Biochemist: A lone proline sits in a loop beside threonine-rich strands at the site on our target, a bacterial DUF4198 domain-containing protein.

The target sequence is: MKRTWIGLLAALPFSAIAHHGWSEYDTTRALTLTGTVAESGWEHPHGFVKLETPGKTWIVVLAPPSRMENRGLQKAAIASGMTATVEGFPNRGKPEEMRAERITVGGKTTELR

The starting minibinder, 91 residues long, is: QNKAVQKMTRFFIKLMRRVAKKRLPSSAALRMFKRRVAKYSKEDLRSYLNTLKTIEKQLESENTDDAKKYVKLIKQFIREVEKEIKKKKKQ

The predicted pose of the binder on its target:
Amino acid sequence: MKRTWIGLLAALPFSAIAHHGWSEYDTTRALTLTGTVAESGWEHPHGFVKLETPGKTWIVVLAPPSRMENRGLQKAAIASGMTATVEGFPNRGKPEEMRAERITVGGKTTELR
Amino acid sequence: QNKAVQKMTRFFIKLMRRVAKKRLPSSAALRMFKRRVAKYSKEDLRSYLNTLKTIEKQLESENTDDAKKYVKLIKQFIREVEKEIKKKKKQ
């Protein structure tokens, strides 16, 4: 039987990709970045912010919107113009990218992991 | 979020980037920054000082020639904020 069910099982690589999402980040080099949100995304599988810092603009990978909402972070909190602090790890192969374990806006810290 | 922190942080980053791109002398950036912070309340400047100190720590950890230059400048900005806080009376 050759059903499209095999195509749906290919979605398991998405779960494996999410599992491997942290493997491309250098967890021996913790980063703390503070800057201004230039742009943000509230989307699956991960939200993001483009964070303007003194030296460069970082692409910061966040959590899925549902996890962020469940933990008290709303879309408006990462709107353009907001000041944010993120803590996480840089991508080994993409020097302008990091993935955040937590984000702080307005003195409120949200765990993302 | 405090709007003053948002405005001052965006302004600070703009100045730092202009200095890094050699579009603004660091002395001019400091003069512009000093004039801007004088317009803010003591409470707003205290909140902003925390933001600047976080950025300073990040820059100090980078340990590059460019980061060292930025550390010298941000320390001057921090001193100006501290001076302005001391000058302001409690409202």

How is each design judged?

Structural biologist: Structures and outcomes alike are computed rather than measured, with each substitution's effect inferred from the modelled interface. Each design is compared with the parent sequence, meaning the best so far.

Biochemist: What does Gln1→Met do? The binder's Gln1 lies in a loop against target Met82, Thr83 and Gly106, and hydrogen-bonds to the Thr83 backbone.

Structural biologist: The predicted effect is negative. The binder has no reliable placement, so contacts can't tell us why.

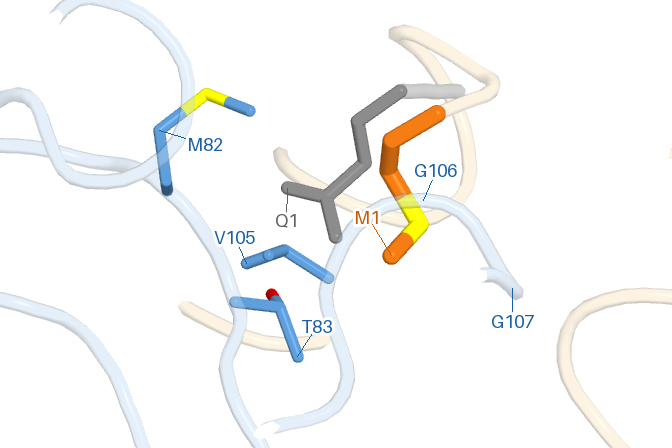
Gln1→Met near target Met82, Thr83 and Gly106, with the old side chain gray, the new one orange and target residues blue. In every panel, a dashed line is a polar contact in that particular model; a bond that most other predictions lack is treated as absent in the text.

Biochemist: And Gln1→Tyr, replacing that same glutamine?

Structural biologist: Predicted affinity is about unchanged, so Gln1 stays. Tyrosine rests on target Ala77, Met82, Val105 and Gly106 but gives up Thr83, as does binder Val5. Gains and losses may cancel.

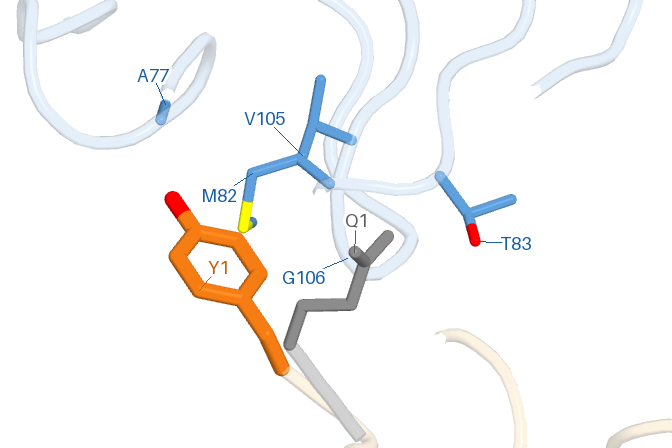
Gln1→Tyr with target Ala77, Met82, Thr83, Val105 and Gly106.

Biochemist: Binder Thr9, in helix 1, only grazes target Gly35, Thr36 and Thr83. What about Thr9→Ala?

Structural biologist: That is expected to reduce affinity greatly, and the binding arrangement becomes uncertain. Alanine lacks threonine's hydroxyl, which might matter, but such light contacts don't explain so large an effect.

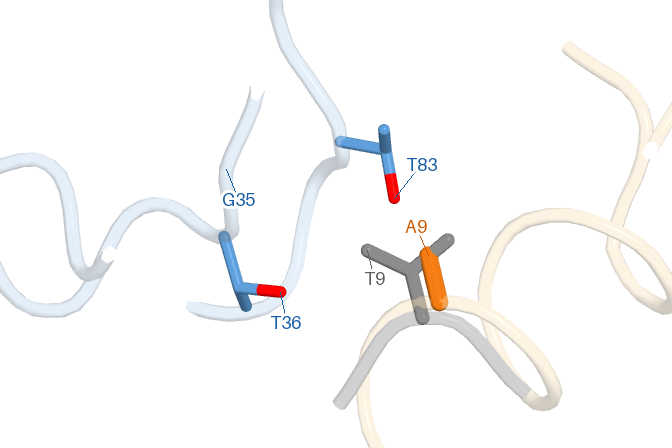
Thr9→Ala with target Gly35, Thr36 and Thr83.

Biochemist: Gln6→Asn shortens a helix 1 side chain that lies against target Gly81 and Met82. What follows?

Structural biologist: The predicted effect is positive, and this becomes the parent sequence. Asn6 keeps Met82 and hydrogen-bonds to both the backbone and side chain of target Thr83. Binder Thr9 also gains a hydrogen bond to Thr83, while Gln1 lets go of it. The shorter amide probably fits this strand's polar groups better.

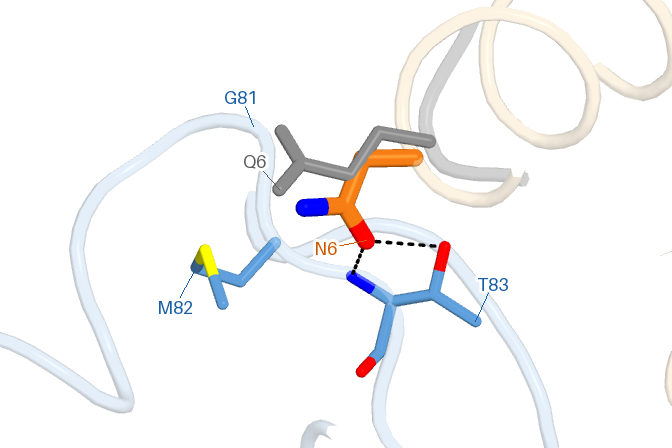
Gln6→Asn with target Gly81, Met82 and Thr83.

Biochemist: Leu59, in binder helix 3, has no consistent target contact. How does Leu59→Val fare?

Structural biologist: It is neutral in the prediction and isn't kept. Valine just brushes the target's loop proline, Pro54, while binder Tyr70 loses contact with Pro54 and Gly55.

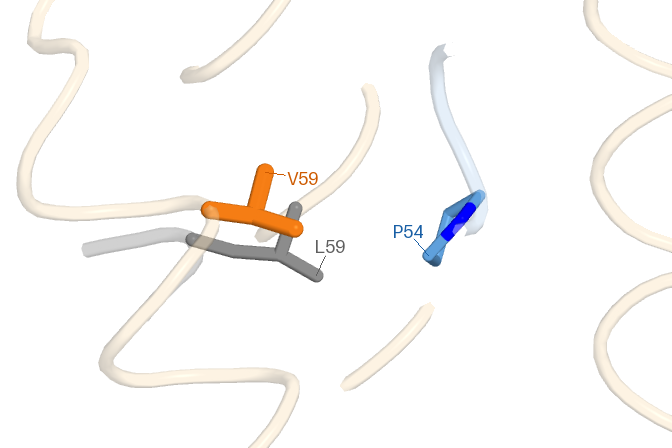
Leu59→Val with target Pro54.

Biochemist: Binder Ile13, in helix 1, sits on target Gly35, Glu52 and Thr53. What happens with Ile13→Leu?

Structural biologist: It is expected to reduce affinity. Leucine meets target Thr36, Glu52, Thr53 and Pro54 but leaves Gly35. Binder Met16 loses Pro54, and Arg17 loses its packing and backbone hydrogen bond with target Lys56. Moving the side chain's branch seems to unsettle its neighbours.

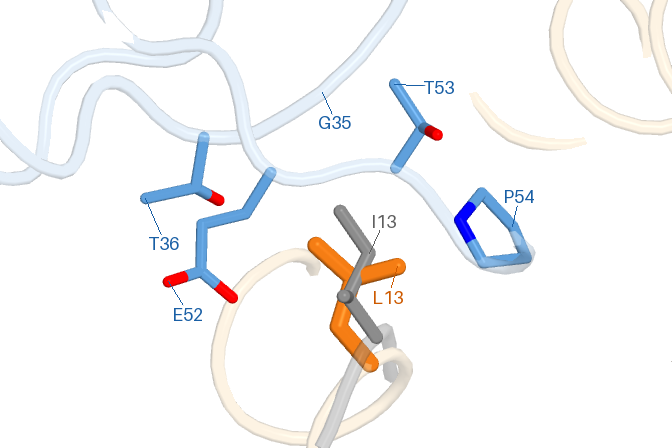
Ile13→Leu with target Gly35, Thr36, Glu52, Thr53 and Pro54.

Biochemist: What about Gln58→Leu in helix 3? In the parent sequence, this glutamine touches target Thr32 and Leu33 and hydrogen-bonds to the Thr34 backbone.

Structural biologist: The predicted effect is strongly negative. Leucine keeps Thr32 and Leu33, but its side chain cannot hydrogen-bond, which may leave the strand's backbone without a polar partner. Binder Tyr70 also loses target Pro54.

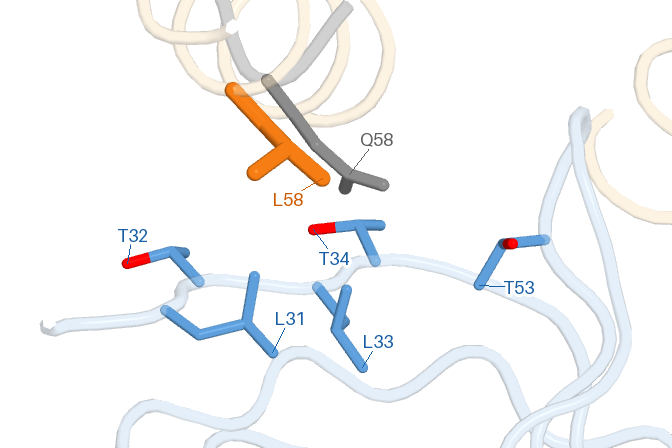
Gln58→Leu with target Thr32, Leu33 and Thr34.

Biochemist: Leu59→Asn puts a polar group where leucine has no regular target partner. What is the outcome?

Structural biologist: Little change in affinity is expected, and leucine stays. Asparagine finds no lasting contact either. Binder Tyr70 again loses target Pro54, suggesting that this loss alone costs little.

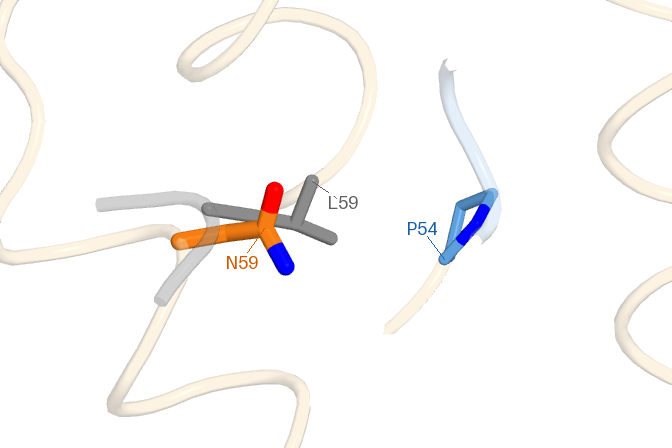
Leu59→Asn with target Pro54.

Biochemist: Binder Asn6 touches target Met82 and hydrogen-bonds to Thr83. What does Asn6→Ile do?

Structural biologist: It is expected to reduce affinity sharply. Isoleucine only skims target Gly81, Met82 and Thr83, and the hydrogen bonds from binder positions 6 and 9 disappear. A branched hydrocarbon apparently cannot stand in for that polar network.

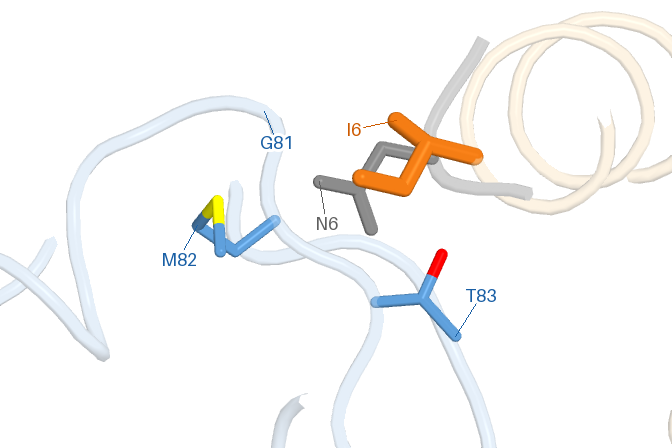
Asn6→Ile with target Gly81, Met82 and Thr83.

Biochemist: And Asn6→Trp, at the same contact with target Met82 and Thr83?

Structural biologist: Here the predicted effect is strongly negative. No dependable arrangement emerges, so it is only a guess that the indole is too bulky.

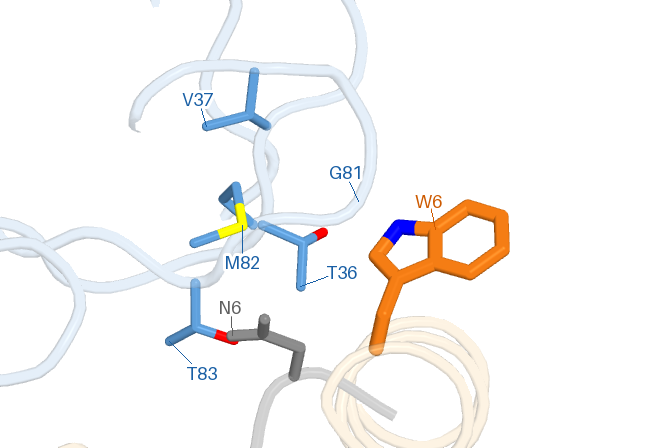
Asn6→Trp with target Thr36, Val37, Gly81, Met82 and Thr83.

Biochemist: Ile13→Met puts a flexible chain where isoleucine covers target Gly35, Glu52 and Thr53. How does that design compare?

Structural biologist: Its predicted effect is negative. Methionine contacts target Gly35, Thr53 and Pro54. Binder Arg17 gains a salt bridge with target Glu52 but loses its hydrogen bonds to the Thr53 and Lys56 backbone. That looks like a poor trade, even with a new bond from binder Arg10 to the target Gly81 backbone.

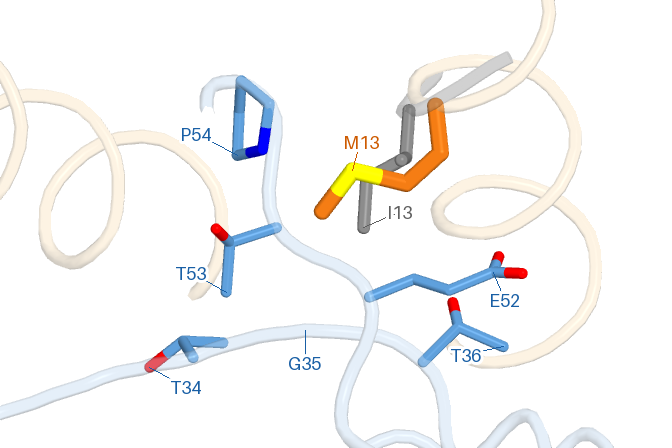
Ile13→Met with target Gly35, Glu52, Thr53 and Pro54.

Biochemist: The binder's own Thr54, in helix 3, lightly touches target Thr34 and Thr85. What about Thr54→Gln?

Structural biologist: It is expected to enhance affinity, and it joins Asn6 in the parent sequence. Glutamine touches the same threonines just as lightly, and binder Tyr70 loses target Pro54, so the contacts don't account for the gain.

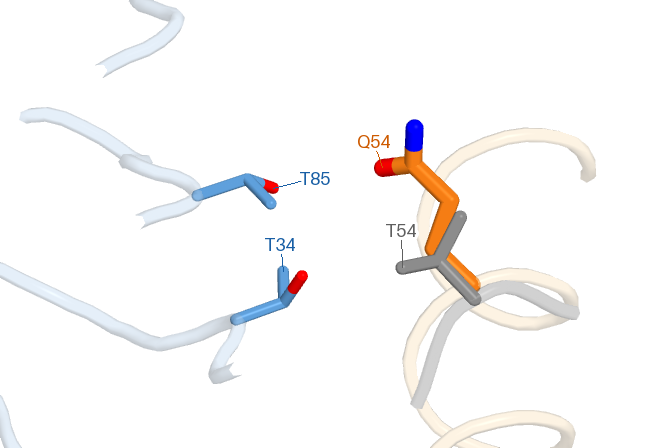
Binder Thr54→Gln with target Thr34 and Thr85.

Biochemist: How about Asn6→His, replacing the amide that meets target Met82 and Thr83 with a polar ring?

Structural biologist: The predicted effect is negative. Histidine keeps Met82, hydrogen-bonds to the Thr83 backbone and side chain, and adds packing against Thr83. Those contacts don't explain the decline, though the larger ring may fit less comfortably.

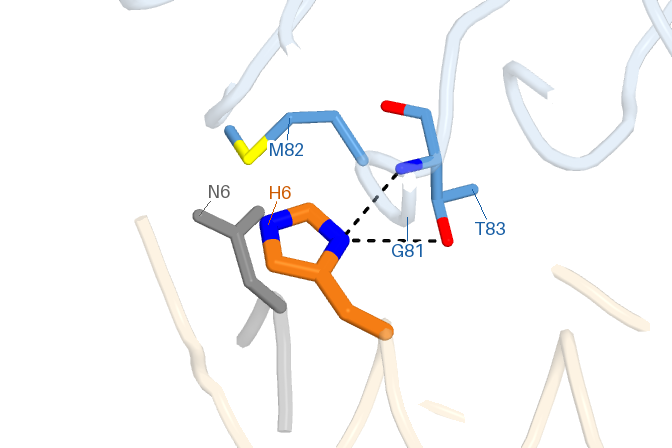
Asn6→His with target Gly81, Met82 and Thr83.

Biochemist: Binder Gln1 now only brushes target Met82 and Gly106. What does Gln1→Ala do?

Structural biologist: Predicted affinity stays about level, and the parent sequence stands. Alanine has no persistent contact, while binder Asn2 settles against target Gly106. The first side chain seems to contribute little here.

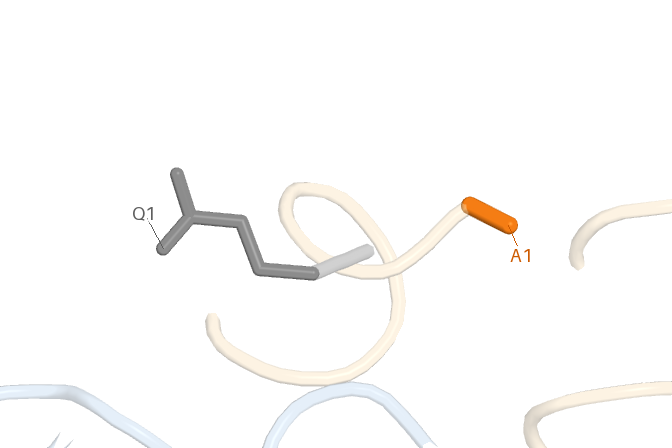
Gln1→Ala, with the old binder laid onto the new pose and no target residue close enough to draw.

Biochemist: Phe12→Gly removes a helix 1 ring that grazes target Pro54. What is predicted?

Structural biologist: It is expected to enhance affinity greatly, and Gly12 enters the parent sequence. Glycine itself makes no sustained contact, but binder Ile13 and Arg17 now press against target Pro54, and binder Tyr70, in helix 4, hydrogen-bonds to that proline's backbone. Ile13 gives up target Glu52. Glycine usually destabilizes helices, but removing the ring may let the neighbours close around the loop.

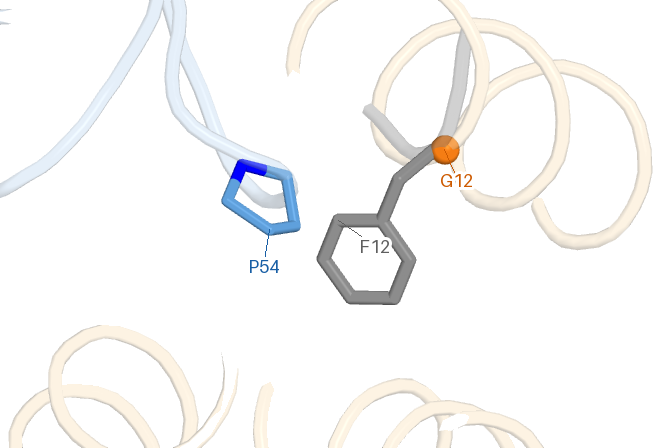
Phe12→Gly with target Pro54.

Biochemist: With binder Ile13 now on target Gly35, Thr53 and Pro54, what does Ile13→Val do?

Structural biologist: A negative effect is predicted. Valine touches target Glu52, Thr53 and Pro54 but misses Gly35, and binder Arg17 loses its packing on Glu52. Taken with leucine and methionine, this suggests that both isoleucine's length and its branching matter.

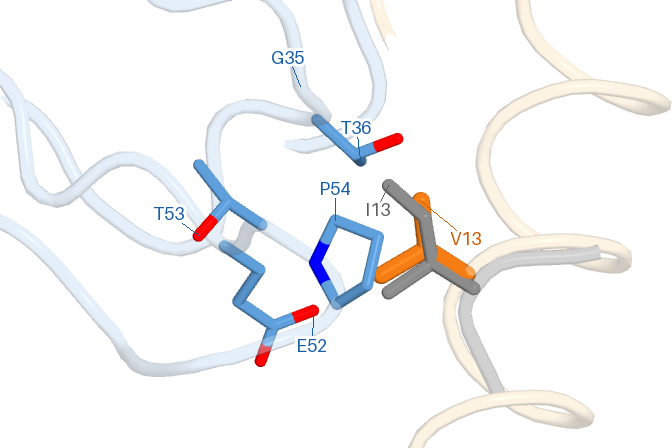
Ile13→Val with target Gly35, Thr36, Glu52, Thr53 and Pro54.

Biochemist: Which design comes out best overall?

Structural biologist: The one carrying Gln6→Asn + Phe12→Gly + Thr54→Gln. Together these are expected to enhance affinity greatly over the start, and the interface is modelled with confidence.

Its sequence is: QNKAVNKMTRFGIKLMRRVAKKRLPSSAALRMFKRRVAKYSKEDLRSYLNTLKQIEKQLESENTDDAKKYVKLIKQFIREVEKEIKKKKKQ

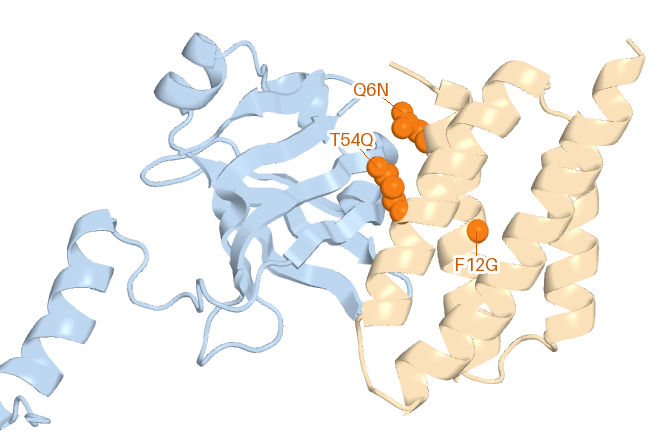
The whole final complex, with the target pale blue, the binder pale orange and side chains that differ from the start as orange spheres.

Biochemist: So what does this target want from a binder?

Structural biologist: The predictions favor polar partners for its strands and close packing around its proline loop. Binder Asn6 and Thr9 hydrogen-bond to target Thr83, and the backbone of binder Arg10 bonds to target Thr36. Binder Ile13, Met16, Ile55, Leu59 and Tyr70 give target Pro54 a largely hydrophobic surround, while binder Arg17 bonds to target Thr57 and the backbone of Thr53 and Lys56.

On the binder, that means a short amide at 6, threonine at 9, isoleucine at 13 and glycine rather than phenylalanine at 12. Glutamine is favored at 54, for unclear reasons, and over leucine at 58, although Gln58 ends up simply resting on target Leu33. Position 59 tolerates valine or asparagine, at least before Gly12 is present, and position 1 accepts tyrosine or alanine but fares worse with methionine. The predictions argue against hydrophobic or bulky residues at 6, against reshaping 13, and against stripping the polar groups from 9 or 58.